Side-chain replacements in a minibinder against glutathione peroxidase

Target, glutathione peroxidase: MSPGQSEFTPYKMLRTAARRFMSSPPKTFYDFSARDILGSQQLDFSQFRGQVVIVVNAATYCGYTKSNYSGLSELLDKYYDKGLRVMMFPCNQFMNQEKDEAEKIKAFAEQYDKRFILAEKVDVNGSDAHPLWKFLKDKCPGFLVDAIKWNFTKFIIDKSGNPVARFAPNDEPKAMTSKIEELL

Starting binder: MAKIIIDEKMFDKELLKKLPKDVREKAEKFIELAKTQEGEVEVMMPIDKETGDVNLGYITADGKQQMAKIDPKTLKVELSPIINVLDDEEQ

A model of the two together, with the target as the first chain:
Amino acid sequence: MSPGQSEFTPYKMLRTAARRFMSSPPKTFYDFSARDILGSQQLDFSQFRGQVVIVVNAATYCGYTKSNYSGLSELLDKYYDKGLRVMMFPCNQFMNQEKDEAEKIKAFAEQYDKRFILAEKVDVNGSDAHPLWKFLKDKCPGFLVDAIKWNFTKFIIDKSGNPVARFAPNDEPKAMTSKIEELL
Amino acid sequence: MAKIIIDEKMFDKELLKKLPKDVREKAEKFIELAKTQEGEVEVMMPIDKETGDVNLGYITADGKQQMAKIDPKTLKVELSPIINVLDDEEQ
């Protein structure tokens, strides 16, 4: 929904046009890439055009793990056939709770749901943060700072590749339901 | 001296009060460490329903983060290094 602007004046129209002329084309989710969890293939993000994607930093040994994996699987049960996808990036930056090798992480996640799209392990904060995660934080700022604060921060990408929502680690996946339904 | 900021989604004061006394004292010592920082400092205690471990962290507005994990059985405290969590550092 637009910010509620109902009227344009010539002055406001001129500023908008000037900004478009001077700016680069905006980036979307489809402009980024990552390898799959085993590092063997590039994940083609353009395949998600027209679909809603949840992007999550995940960990196997976190107190939020069971509730998030189960809850995300339940969302896929409801919305997969309507275009919902879930992409998980393992991340070890929060108390080393994702230290296993890729094969073990994959096996664990697939016990919950084989529909999870499992990406390579990444950093989500700091100078070495994966470019997608820098993009997500820029588009969906956090409380106090934009940094990812713990395992299981969730972002929702709309059907045009724009990040439109950020959910906290302690937001259970079902808290995303109304936003998902709005975007599908 | 830090100005402590709480996001209630990430910190449950009632859970802190319910911890066993020896575990709570370790947690409170970490919070005192956070108070030694400068500026606005968010303190967090991510809920850990499955492992029993007590996790704490702080983040400063200028991007310093430190975390701790308390093992409630052994009372061992694992304290992380202080790290910079901002993406865009000066070149």

All structures and binding effects described here were predicted by computer, not measured in a laboratory.

1. I47R replaced binder Ile47, a second-strand residue that grazed target Gly63. Predicted binding was essentially unchanged, so the starting binder remained the working design. Arg47 formed a backbone hydrogen bond to target Tyr64, an interaction that does not require arginine's charge.

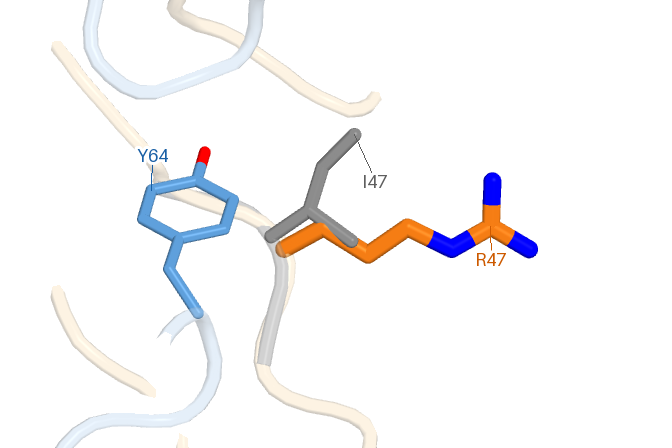
I47R beside target Tyr64, with the old side chain gray, the new one orange and the target blue. Throughout, dashed lines are the polar contacts of just the one model drawn; the text counts only contacts that most of the models share.

2. I47V/P81K changed the same isoleucine, along with binder Pro81, a loop residue with no lasting target contact. The pair was expected neither to help nor to hurt, and was dropped. Val47 only brushed target Tyr64 and Lys81 found no steady partner, suggesting that both side chains were peripheral.

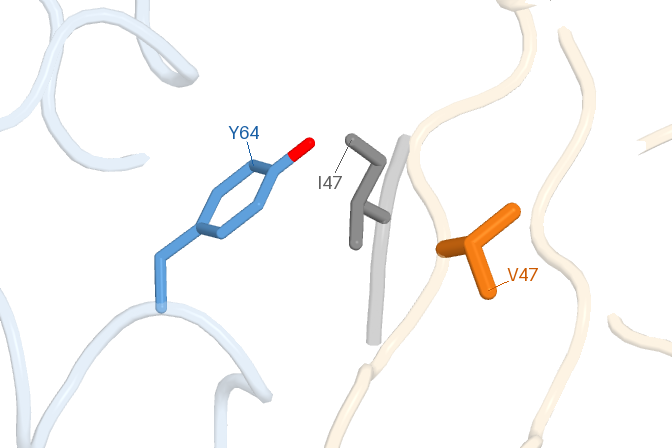
I47V with target Tyr64.

3. D7N/K49P altered two binder loop residues, Asp7 and Lys49, which lightly touched target Phe143 and Gly63, respectively. The variant was an equivalent predicted binder and was not kept. Asn7 and Pro49 settled more closely against those same partners, so closer contact alone did not guarantee a gain.

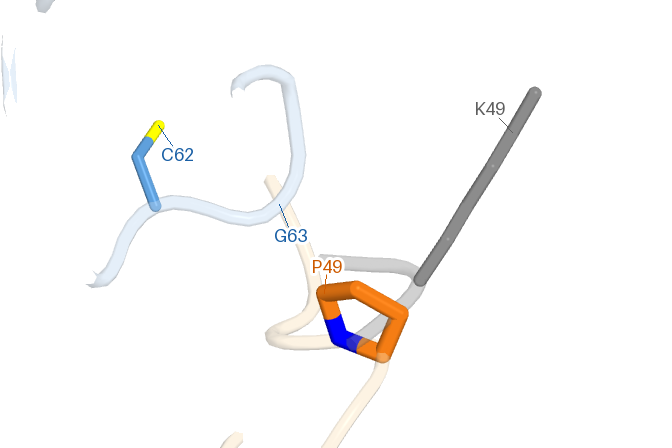
K49P with target Cys62 and Gly63, the old binder overlaid on the new pose.

4. K13I/M67F replaced binder Lys13, in the first helix without a steady target partner, and Met67, on the fourth strand against target Phe94, Met95 and Trp150. The pair was predicted to improve binding and entered the working design. Phe67 engaged the same residues and Ile13 remained out of steady contact, while binder Glu78 lost its packing on target Met95. A rigid ring probably suited this aromatic patch better than flexible methionine, although neither replacement was tested alone.

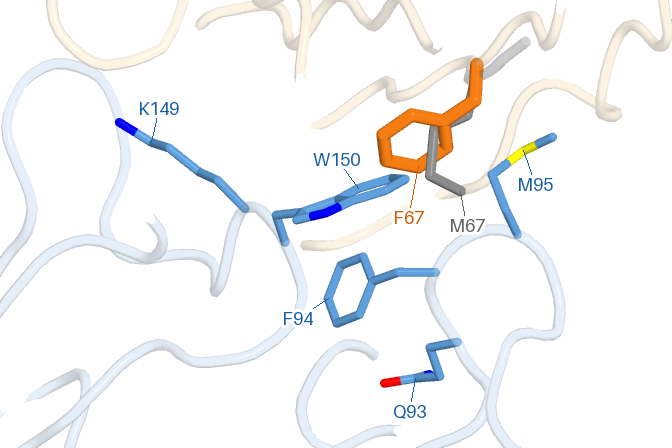
M67F with target Gln93, Phe94, Met95, Lys149 and Trp150.

5. E50Q removed the charge from binder Glu50, a loop residue that packed against target Lys66 and formed a salt bridge with it. Predicted binding held level, and the working design stood. Gln50 merely skimmed target Cys62, Gly63 and Lys66, while binder Ile47 gained a backbone hydrogen bond to target Tyr64. Either the salt bridge contributed little or the new bond offset its loss.

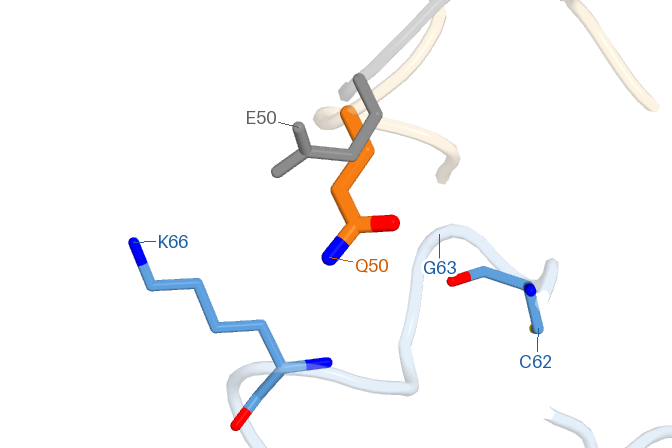
E50Q with target Cys62, Gly63 and Lys66.

6. E42M/E50S replaced two binder glutamates that each packed and paired with a target lysine: second-strand Glu42 with Lys149, and Glu50 with Lys66. The combination was predicted to impair binding and was discarded. Met42 lay against target Phe143, Leu144 and Lys149, and Ser50 grazed target Gly63. Both salt bridges vanished, while contacts elsewhere were both gained and lost. Because neutralizing position 50 had been tolerated, the lost charge at 42 was the likelier cause.

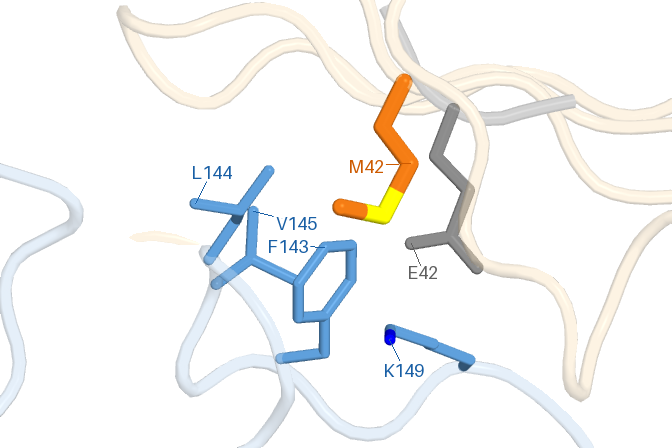
E42M with target Phe143, Leu144, Val145 and Lys149.

7. A61V enlarged binder Ala61, a loop residue in faint contact with target Leu144 and Val145. It was predicted to destabilize the complex severely and was rejected. The variant could not be placed reliably on the target, so no contacts explained the result. Valine branches right beside the backbone and may have strained or crowded this loop.

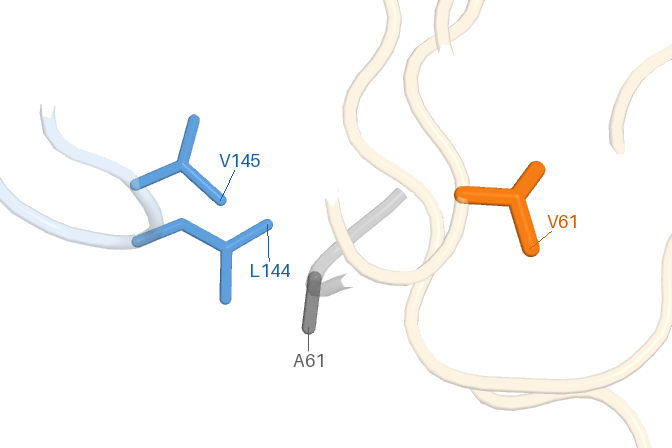
A61V with target Leu144 and Val145, the variant overlaid on the earlier design's pose.

8. P46H replaced binder Pro46, which rested on target Tyr64 and Trp150 from the second strand. The variant was a better predicted binder and became the working design. His46 kept only the Tyr64 packing, but binder Glu42 now reached target Leu144 and binder Glu78 regained target Met95. Histidine's ring may have suited the tyrosine, and its backbone NH, which proline lacks, may have steadied the strand.

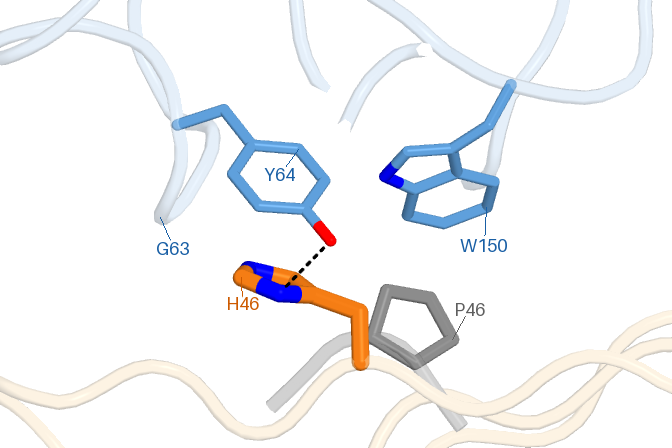
P46H with target Gly63, Tyr64 and Trp150.

9. H46D exchanged the binder's new histidine, lying against target Tyr64, for aspartate. This was predicted to diminish binding, so His46 stayed. Asp46 still met the tyrosine, but a short, charged side chain was presumably a poorer partner for an aromatic ring. Aspartate also has a backbone NH, which suggested that histidine's side chain itself mattered.

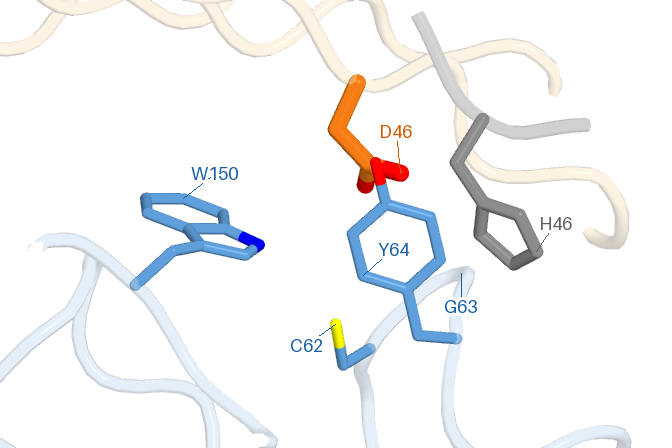
H46D with target Cys62, Gly63, Tyr64 and Trp150.

10. H46W put a larger ring system where binder His46 met target Tyr64. The replacement was expected to hurt and was not adopted. Trp46 contacted both Tyr64 and Trp150 of the target, but binder Asp48 lost its packing on target Gly63. The extra bulk may have disturbed the neighboring fit.

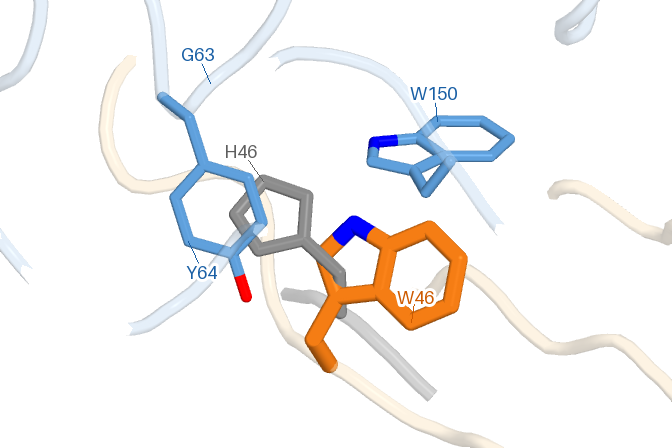
H46W with target Gly63, Tyr64 and Trp150.

11. Q65S/F67A shortened two residues on the binder's fourth strand. Gln65 had brushed target Phe94, Asn125, Ile148 and Lys149, and Phe67 had covered target Phe94, Met95 and Trp150. The result was a far poorer predicted binder and was set aside. Ser65 made no lasting contact, and Ala67 kept Met95 and Trp150 but lost Phe94. Reduced burial of the aromatic patch was the probable cause, though Q65S could have contributed.

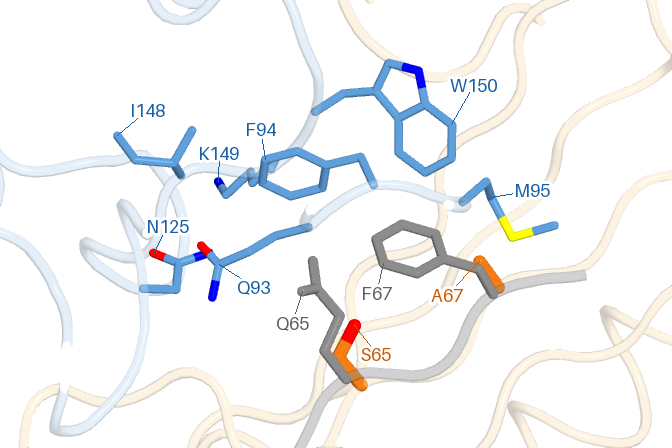
Q65S/F67A with target Gln93, Phe94, Met95, Asn125, Ile148, Lys149 and Trp150.

12. D88S/E89D changed Asp88 and Glu89 in the binder's tail, both just touching target Ser127. Predicted binding hardly moved, and the working design was retained. Neither new residue held a target contact, implying that those glancing interactions had added little.

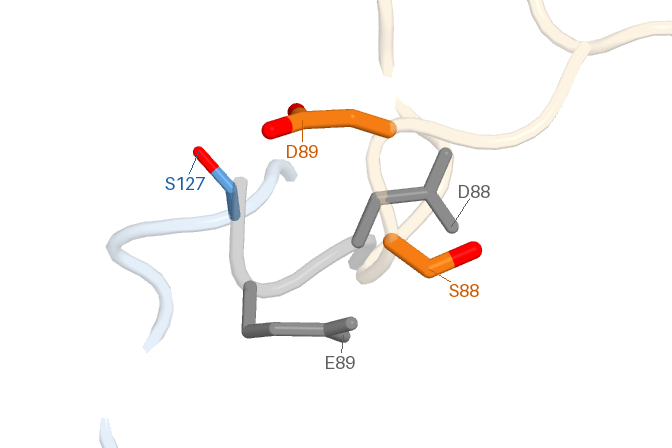
D88S/E89D with target Ser127, the old binder overlaid on the new pose.

13. E50Y/V85Q replaced binder Glu50, the partner of target Lys66, and binder Val85, a loop residue that packed against target Asn125 and Ala147 and shared a backbone hydrogen bond with target Gly126. Together they were predicted to impair binding, and neither was kept. Tyr50 leaned on Lys66 without a salt bridge. Gln85 packed against and hydrogen-bonded to Asn125, but lost Ala147 and the Gly126 bond. A new polar contact probably could not repay the loss of valine's close fit, although the two effects were not separated.

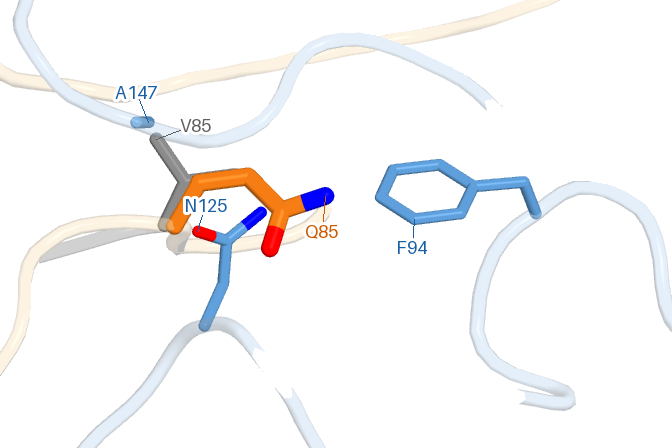
V85Q with target Phe94, Asn125 and Ala147, the old binder overlaid on the new pose.

14. F67D/E78M changed binder Phe67, on the target's aromatic patch, and binder Glu78, on the fifth strand against target Met95. The pair was predicted to diminish binding sharply and was abandoned. No trustworthy pose emerged from which to read contacts. Burying aspartate's charge among hydrophobic side chains would be costly, making F67D the likelier culprit, though E78M was never tested alone.

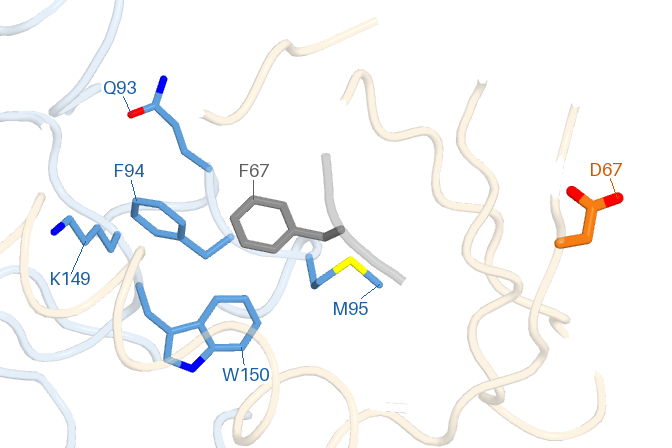
F67D with target Gln93, Phe94, Met95, Lys149 and Trp150, the variant overlaid on the earlier design's pose.

15. A61L/A68I enlarged two binder alanines: loop residue Ala61, which now grazed target Val145, and fourth-strand Ala68, which grazed target Met95. The variant was a comparable predicted binder and was not carried forward. Leu61 packed against target Leu144, while Ile68 stayed marginal. Binder Ile5 also reached Leu144, whereas binder Glu40 and Glu42 left it, the latter gaining target Phe143. Contacts seemed to have been mostly traded. Leucine's tolerance suggested that valine's problem had been shape rather than size, although A68I may have played a part.

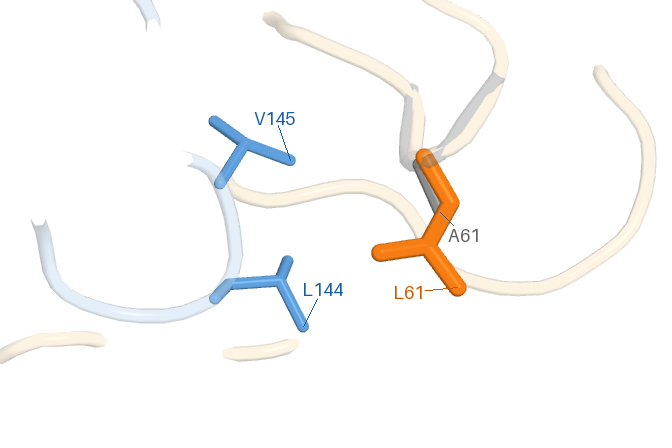
A61L with target Leu144 and Val145.

16. E42D shortened binder Glu42, which lay against target Leu144 and Lys149 and formed a salt bridge with the lysine. It was predicted to destabilize the complex, so glutamate stayed. Asp42 kept the salt bridge and contacted target Phe143 and Leu144, but no longer packed along Lys149. Methionine had kept that packing without the charge, so the position appeared to need both.

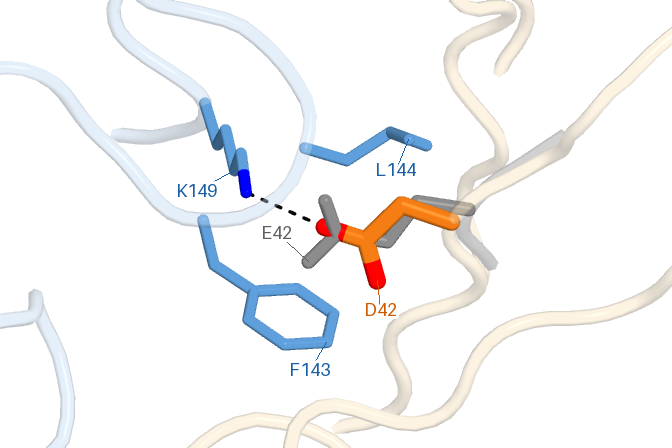
E42D with target Phe143, Leu144 and Lys149.

The best design overall carried K13I/P46H/M67F, from trials 4 and 8, and was a far better predicted binder than the start, with a confidently modelled interface.

Final binder: MAKIIIDEKMFDIELLKKLPKDVREKAEKFIELAKTQEGEVEVMMHIDKETGDVNLGYITADGKQQFAKIDPKTLKVELSPIINVLDDEEQ

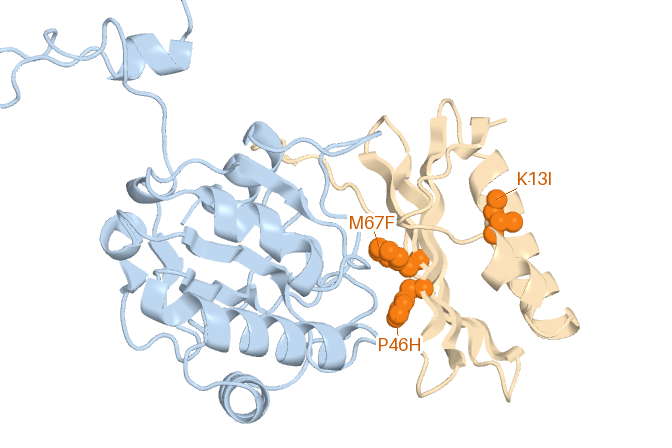
The final complex, with the target pale blue, the binder pale orange and the K13I/P46H/M67F side chains as orange spheres.

Against this target, the predictions favored phenylalanine at binder position 67, covering target Phe94, Met95 and Trp150, and a modest ring at 46, where histidine suited target Tyr64 better than proline, aspartate or tryptophan. At binder position 42 they favored glutamate, apparently for having both the charge and the length to engage target Lys149. Compact, nonpolar valine seemed preferable at binder position 85, with its backbone bonded to target Gly126. The evidence for 67 and 85 came only from paired replacements. Binder Lys9 and Asp87 formed salt bridges with target Asp171 and Lys137 in both the starting and final designs, but their importance was untested.

The predictions argued against shrinking or charging binder position 67, shortening or neutralizing 42, and placing glutamine at 85 or valine at 61. Replacements at lightly engaged binder positions such as 7, 47, 49, 88 and 89 were tolerated but brought no predicted gain.